# Editing a nanobody against a DUF5615 domain-containing protein

The target was a DUF5615 domain-containing protein from the Terrabacteria group: MNFLVDENMPRNLAAAIVELGFSAEDVRDIGLRGRPDTEVMEAATKNDAIIITRDRGLADPRGWSEDFTAGAIFVNLPSDTPAKTVNDKVLDLIANRLPESLLGAVTNLEPRRAISRPIRRKSK

The starting nanobody, numbered sequentially along its chain, was: EVQLVESGGGLVQTGDSLRLSCAASGSLDKYPASAWFRQAPGKQRELVARVAKSGSTYYADFAKVRFTISRDTAKQTVYLQMSSLRPEDTAVYYCAVESQRNSYWGQGTQVTVSS

The predicted pose of the binder on its target:
């Protein structure tokens, strides 16, 4: 699985995902810091990458281009959650999931649960 | 297309050890990760352990102390060493490999732990 980590996530999350044996990039490392959501979506589409973000708008499939099918993890944790706890919960989620359960879905990561909902596919 | 064949399951007693094997028909190096899952009757399938191509391992909480995942690239085989088995470990154990978008599964091997 490939991941694209948004700038509202802890700085070391992408490296920690790579240590689990996945591919991950942080938007800050690929020249996308402060860039519009459309450019983040373009990068995610190019790499077939699941977006990890705290931004509800970026995780909303109604705003996605038709070409983006990888999905998103919406990190719905309290704003005062320590960075280590944020990383631990994200890493635990992705380590315990198969590609089929995260790809093509929006996953809402809450403090005590994570719920994945498949993206409704558009007609050809 | 990889094929996976699990073996080594059976009926054992509480406290016993058991080693599961998963033979792959092709190179495991094509896949970022290999894993063991289990499914008890009426329950959802759950991760037991994952081993990445890099050699990094991850374990579910129930497995962290008692189970060890490994792979032998010369034999194209993934192992699950289980120790201190409990009746709660009774399940069908599935080997899987993971690609970018898909996972590929064996048929499973039954492990039954009697008290």

Every structure and binding effect described here was predicted by computation rather than measured.

## Arg50Gln, Arg101Pro and Ser103Tyr

We begin with three polar residues of the binder. Arg50, in CDR2, lay against the target's Phe22 and Ala95 and hydrogen-bonded to the Ala95 backbone. In CDR3, Arg101 formed a salt bridge with target Asp48 and touched Thr69 and Leu103, while Ser103 hydrogen-bonded to target Glu100.

Predicted affinity fell below that of the starting design, which remained our reference, the best design so far. The mutant could not be placed reliably on the target. Losing the arginines' charges or serine's small hydroxyl side chain could each have mattered.

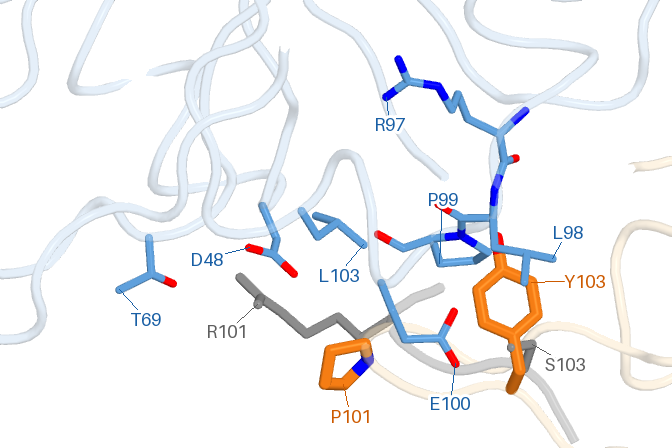
Ser103Tyr and Arg101Pro are overlaid on the reference pose near target Asp48 and Glu100, with old side chains gray, new ones orange and target residues blue. In every panel, a dashed line is a polar contact in that particular model; a bond that most other predictions lack is treated as absent in the text.

## Pro32Leu, Tyr58Thr and Glu98Phe

Pro32, in CDR1, grazed target Gly21. Tyr58, in CDR2, rested on the target's helical Leu20 and Ala95, and CDR3's Glu98 lay against target Pro99.

With these edits, predicted binding weakened sharply, and we kept the reference. No dependable pose emerged. Threonine could hardly cover what a tyrosine ring did, though the other edits may have shared the blame.

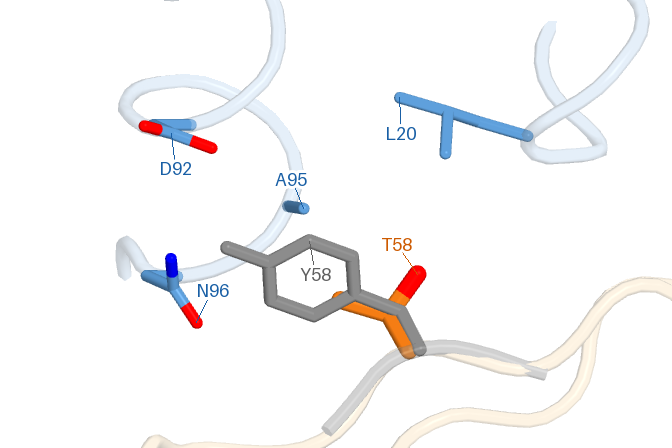
Tyr58Thr is shown with target Leu20, Asp92 and Ala95.

## Arg101Tyr

Now take the binder's Arg101 alone, with its salt bridge to target Asp48 and contacts with Thr69 and Leu103.

With this edit, the complex was predicted to form more readily, and the mutant became the reference. Tyrosine lay against Asp48 and hydrogen-bonded to it, so a neutral partner could apparently serve that carboxylate. Elsewhere, the binder's Leu47 backbone gained a hydrogen bond to target Asn96, while binder Gln100 lost one to the Asp48 backbone. The gain may therefore have involved a wider adjustment.

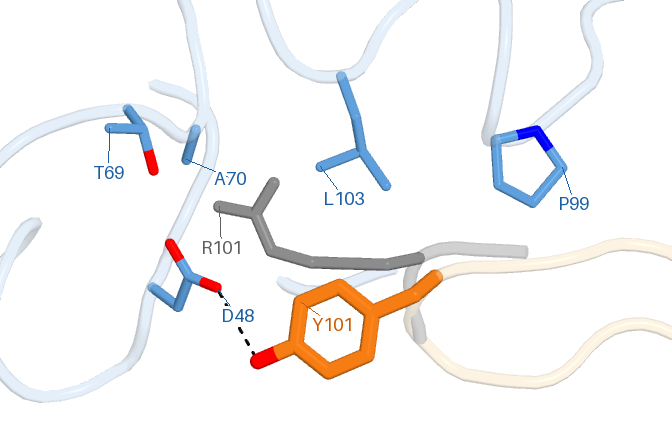
Arg101Tyr is shown with target Asp48, Thr69 and Leu103.

## Asn102Lys

Next door in CDR3, Asn102 only brushed the target's Pro99 and Glu100.

The computed verdict was favorable, and Lys102 joined the reference. Lysine touched the same residues just as lightly, so the contacts did not explain the gain. Longer-range attraction to the acidic Glu100 was one possibility.

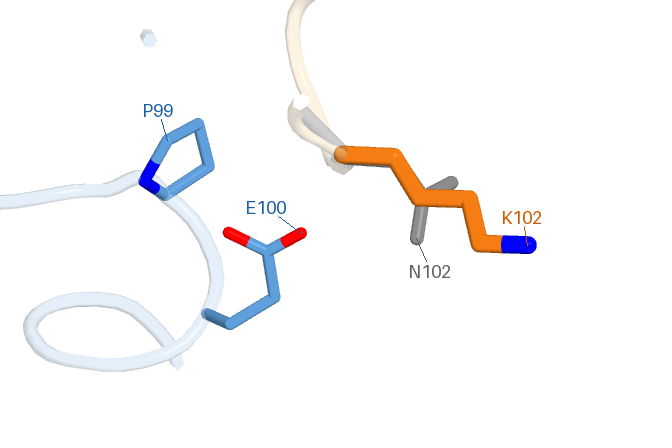
Asn102Lys is shown beside target Pro99 and Glu100.

## Pro32Glu, Ser56Thr and Tyr101Arg

Binder Pro32 skimmed target Gly21, and CDR2's Ser56 skimmed target Glu19. Tyr101 hydrogen-bonded to target Asp48 and lay against both it and Leu103.

Predicted affinity dropped far below the reference, which stood. Glu32 found no steady partner, Thr56 leaned on Glu19, and Arg101 restored the salt bridge. Binder Ala52 met target Gly21, while binder Leu47 left target Ala95. A salt bridge was evidently no guarantee, but we could not single out a culprit.

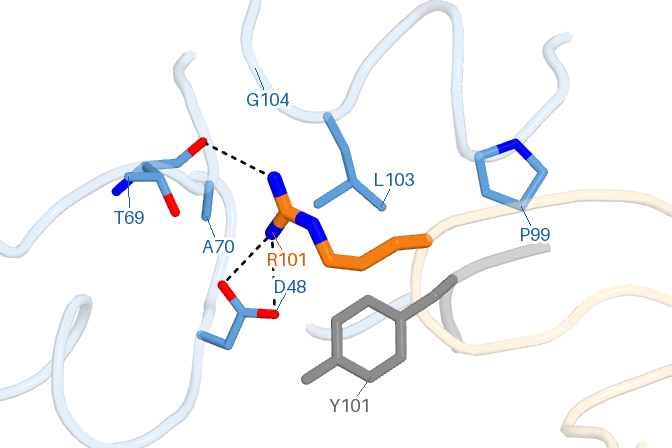
Tyr101Arg is shown with target Asp48 and Leu103.

## Ala33Phe, Tyr58Ile and Glu98Met

Ala33, in CDR1, made slight contact with target Leu20. In this reference, binder Tyr58 hydrogen-bonded to target Asp92 as well as covering Leu20 and Ala95, and Glu98 still met target Pro99.

With this trio, modelled binding weakened greatly, and the edits were dropped. The mutant had no trustworthy pose. Phenylalanine may have crowded a tight spot, and isoleucine offered neither tyrosine's ring nor its hydroxyl.

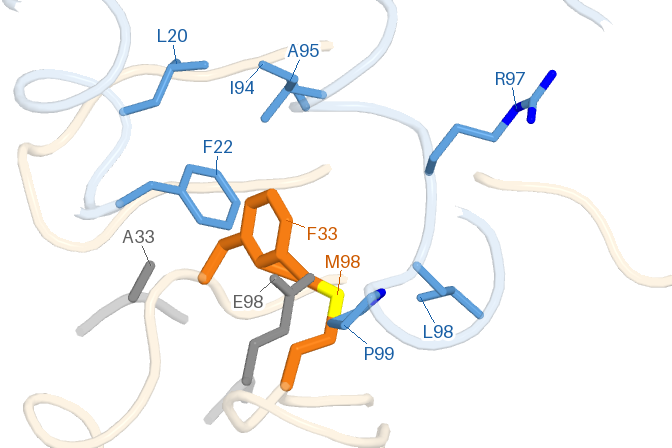
Glu98Met and Ala33Phe are shown with target Leu20, Phe22 and Pro99.

## Tyr58Arg, Lys102Val and Ser103Asn

Binder Tyr58 spanned the target's Leu20, Ala95 and Asp92. Lys102 sat lightly by target Pro99 and Glu100, and Ser103 touched target Leu98 and held Glu100 through backbone and side chain.

After these edits, the complex was expected to form far less readily, so the reference stayed. Its geometry was uncertain. Arginine might in principle have paired with Asp92, but it was probably a poor cover for the nonpolar patch, and the two CDR3 edits clouded the cause.

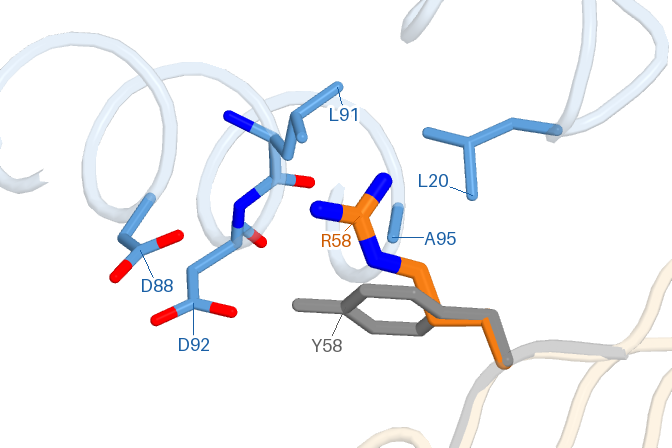
Tyr58Arg is overlaid on the reference pose near target Leu20, Asp92 and Ala95.

## Glu98Ile

Here only binder Glu98 changed, an acid lying against the nonpolar ring of target Pro99.

The prediction was strongly unfavorable, and the reference kept glutamate. Isoleucine still rested on Pro99, so the contacts did not account for the loss. Matching nonpolar to nonpolar was not enough in this background.

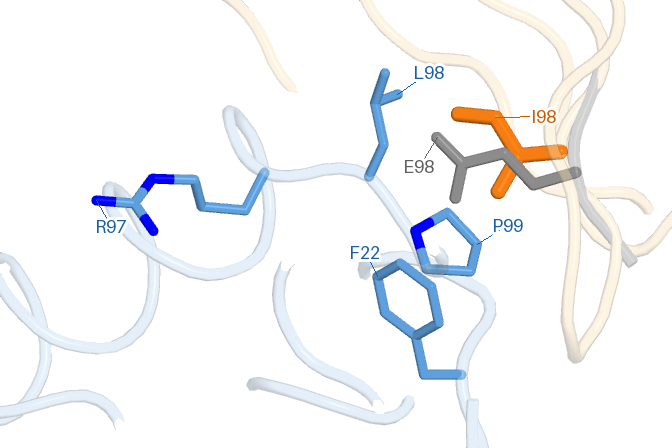
Glu98Ile is shown with target Leu98 and Pro99.

## Pro32Glu

Consider binder Pro32 by itself, just within reach of target Gly21.

Predicted affinity diminished, and the edit was set aside. Glutamate hydrogen-bonded to the backbone of target Met1, and binder Ala52 settled against Gly21. Those additions did not pay off here, perhaps because CDR1 lost proline's rigidity.

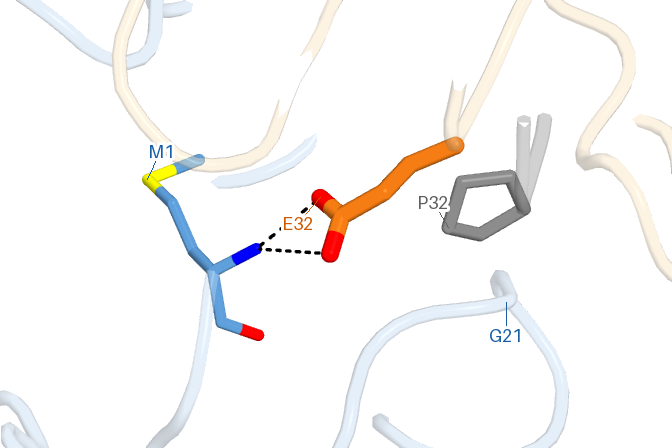
Pro32Glu is shown with target Met1 and Gly21.

## Glu98Val, Gln100Met and Lys102Asp

These edits all fell in CDR3. Glu98 touched target Pro99, Gln100 hovered near the target's Met1, Asn2 and Asp48, and Lys102 brushed target Pro99 and Glu100.

With them, predicted binding weakened severely, leaving the reference in place. No reliable arrangement was found. Aspartate near the target's Glu100 could have been repelled, though that edit was not isolated.

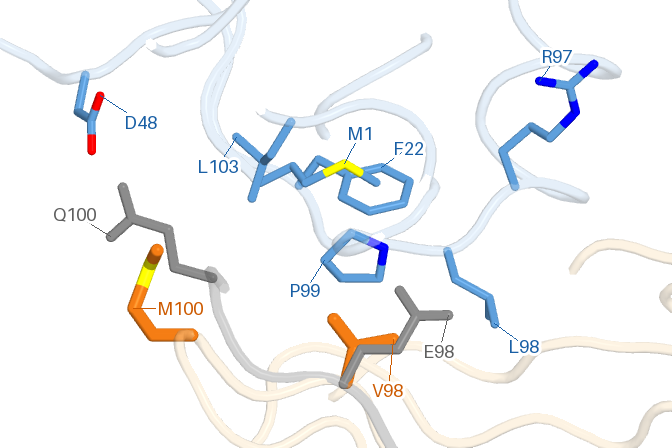
Gln100Met and Glu98Val are overlaid on the reference pose near target Met1, Asp48 and Pro99.

## Tyr58Phe

This edit removed only the hydroxyl of binder Tyr58, whose ring covered target Leu20 and Ala95 and whose tip bonded to Asp92.

The complex was predicted to form less readily, and tyrosine stayed. Phenylalanine kept the ring contacts but lost the hydrogen bond. That clean comparison suggested the hydroxyl itself contributed.

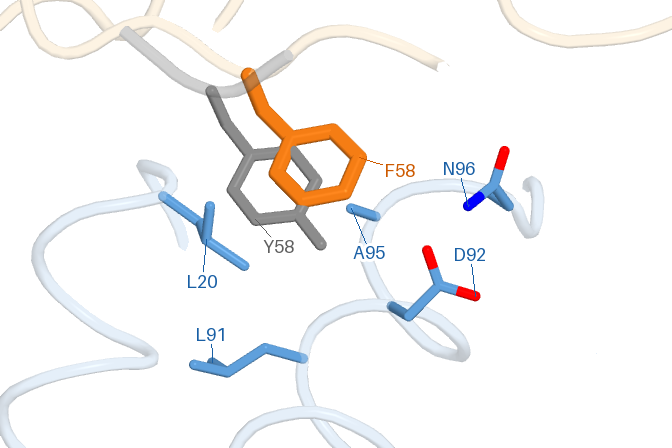
Tyr58Phe is shown with target Leu20, Asp92 and Ala95.

## Ser56Thr

Binder Ser56, which made only glancing contact with target Glu19, gained a methyl group.

The computed call was strongly unfavorable, and serine remained. Threonine pressed more closely on Glu19, but the contacts offered no clear reason for so large a loss.

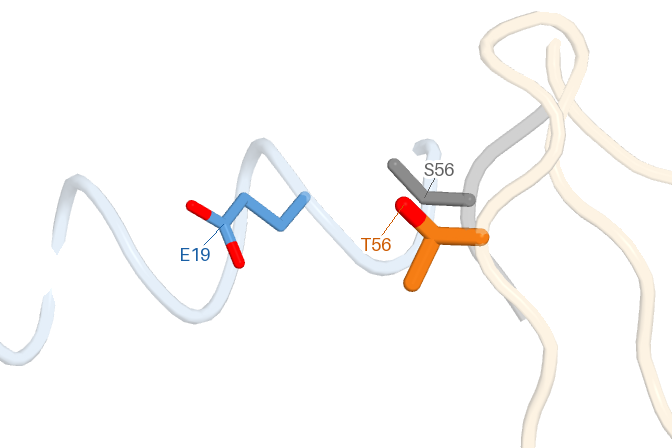
Ser56Thr is shown beside target Glu19.

## Gln100Ser

Binder Gln100 lightly touched a stretch of target that included Met1, Asn2, Asn47 and Asp48.

Predicted affinity fell steeply, and the reference was unchanged. The mutant could not be positioned with confidence. Glutamine's length may have supported the loop or filled space that serine could not, despite its faint contacts.

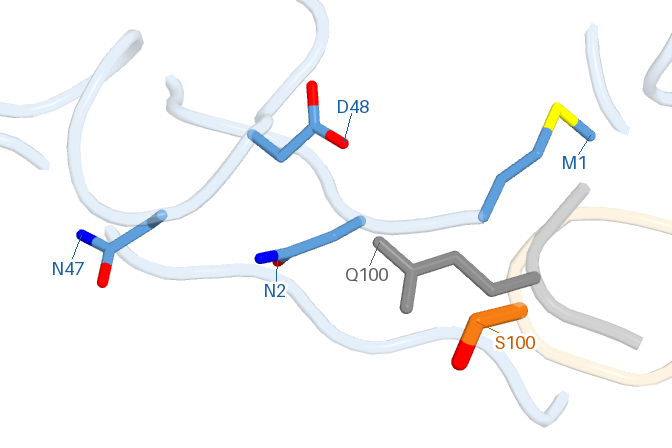
Gln100Ser is shown with target Met1, Asn2, Asn47 and Asp48.

## Tyr58Pro

We return to binder Tyr58, seated on target Leu20 and Ala95 and bonded to Asp92.

With proline there, modelled binding weakened drastically, and the edit was discarded. No credible pose remained. Proline removed both the aromatic face and the hydroxyl, and may also have distorted the backbone.

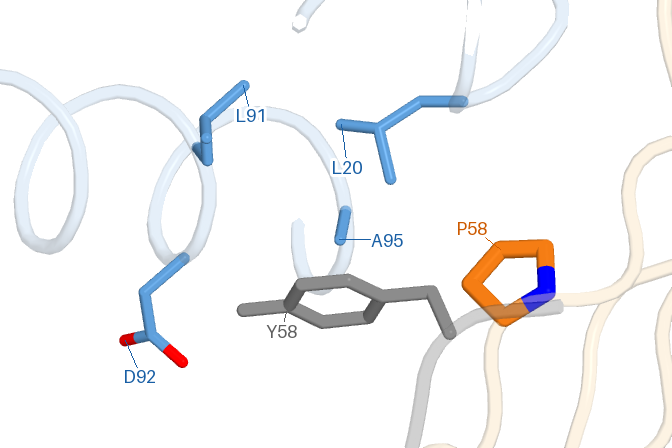
Tyr58Pro is shown with target Leu20, Asp92 and Ala95.

## Pro32Glu, Glu98Ile and Tyr101Arg

Binder Pro32 grazed target Gly21, Glu98 rested on target Pro99, and Tyr101 engaged target Asp48 and Leu103.

With all three edits, the complex was predicted to form more readily, and this mutant became the reference. Glu32 bonded to the target's Met1 backbone, Ile98 reached target Leu98 as well as Pro99, and Arg101 paired with Asp48 while touching Leu103. Binder Ser56 gained a hydrogen bond to the Glu19 backbone, although binder Leu47 left Ala95.

Recall that Pro32Glu and Glu98Ile had each lost alone, and that Arg101 undid an earlier gain. The edits seemed to depend on one another, perhaps through a small shift in how the binder sat.

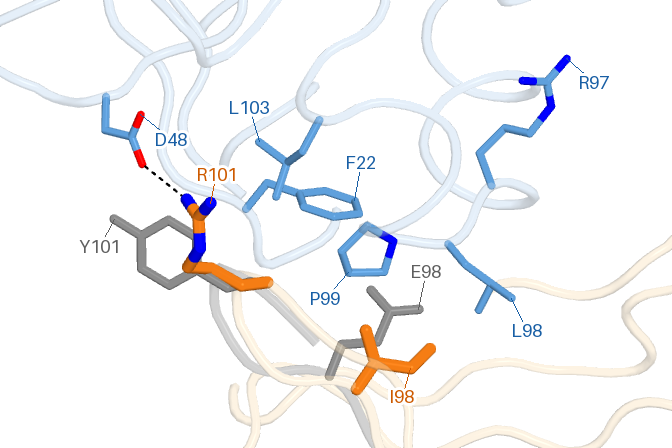
Tyr101Arg and Glu98Ile are shown with target Asp48, Leu98, Pro99 and Leu103.

## Arg50Lys, Tyr58Arg and Arg101His

Binder Arg50 now bonded to the target's Leu20 backbone and lay on Phe22. Tyr58 still held target Leu20, Ala95 and Asp92, and Arg101 paired with target Asp48.

The predicted effect was highly unfavorable, so we kept the reference. The pose became unreliable. Lysine lacked arginine's flat bonding group, histidine was shorter and probably neutral, and the Tyr58 ring was gone; any of these could have contributed.

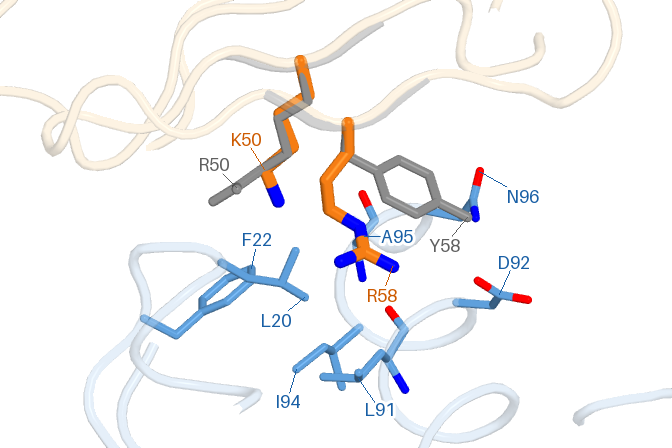
Tyr58Arg and Arg50Lys are overlaid on the reference pose near target Leu20, Phe22 and Asp92.

## Ser56Thr

In the current reference, binder Ser56 hydrogen-bonded to the backbone of target Glu19.

Predicted affinity was about the same, and the reference retained serine. Threonine preserved the bond and added contact with target Leu20. The edit that had cost so much earlier was now tolerated, suggesting that room for its methyl depended on the surrounding design.

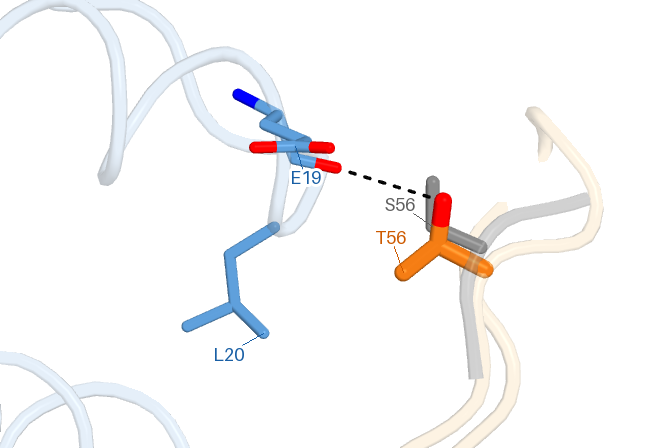
Ser56Thr is shown with target Glu19 and Leu20.

## Tyr58Leu

This edit put an aliphatic side chain in place of binder Tyr58, which bridged target Leu20, Ala95 and Asp92.

With leucine, predicted binding weakened greatly, and tyrosine was kept. Only the Ala95 contact survived. Nonpolar character alone apparently could not replace the ring's reach and its hydroxyl.

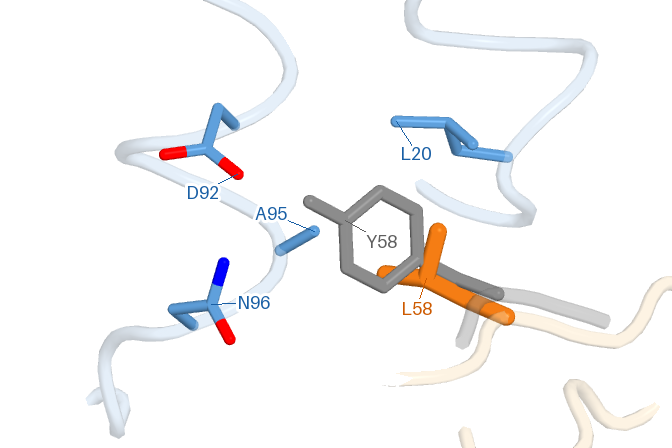
Tyr58Leu is shown with target Leu20, Asp92 and Ala95.

## The whole complex

The best design overall carried Pro32Glu, Glu98Ile and Asn102Lys, with position 101 back at arginine: EVQLVESGGGLVQTGDSLRLSCAASGSLDKYEASAWFRQAPGKQRELVARVAKSGSTYYADFAKVRFTISRDTAKQTVYLQMSSLRPEDTAVYYCAVISQRKSYWGQGTQVTVSS

It was predicted to bind far better than the start, although its modelled interface was only moderately certain.

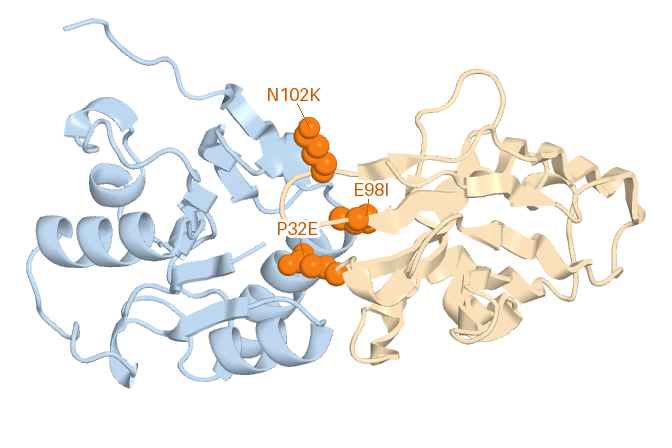
The final complex is shown with the target pale blue, the binder pale orange and side chains that differ from the start as orange spheres.

## What this target wants

The predictions most clearly favored tyrosine at binder position 58, with a ring for target Leu20 and Ala95 and a hydroxyl for Asp92. Nearby, binder Arg50 and Ser56 bonded to the target's backbone, though neither was shown to be irreplaceable. The framework's Phe37 and Trp105, never edited, covered target Leu98.

In CDR3, the predictions favored a partner for target Asp48 at position 101, tyrosine or arginine depending on context, and lysine at 102. The small, polar Ser103 held target Glu100, but was never changed alone. Ile98 on target Leu98 and Pro99, and CDR1's Glu32 at the Met1 backbone, were favored only together and alongside Arg101.

The predictions argued against replacing Tyr58, shortening Gln100 to serine, or adding a methyl at position 56, which was neutral at best. They also warned against judging an edit by its new contacts alone, since the same side chain could fare very differently in different company.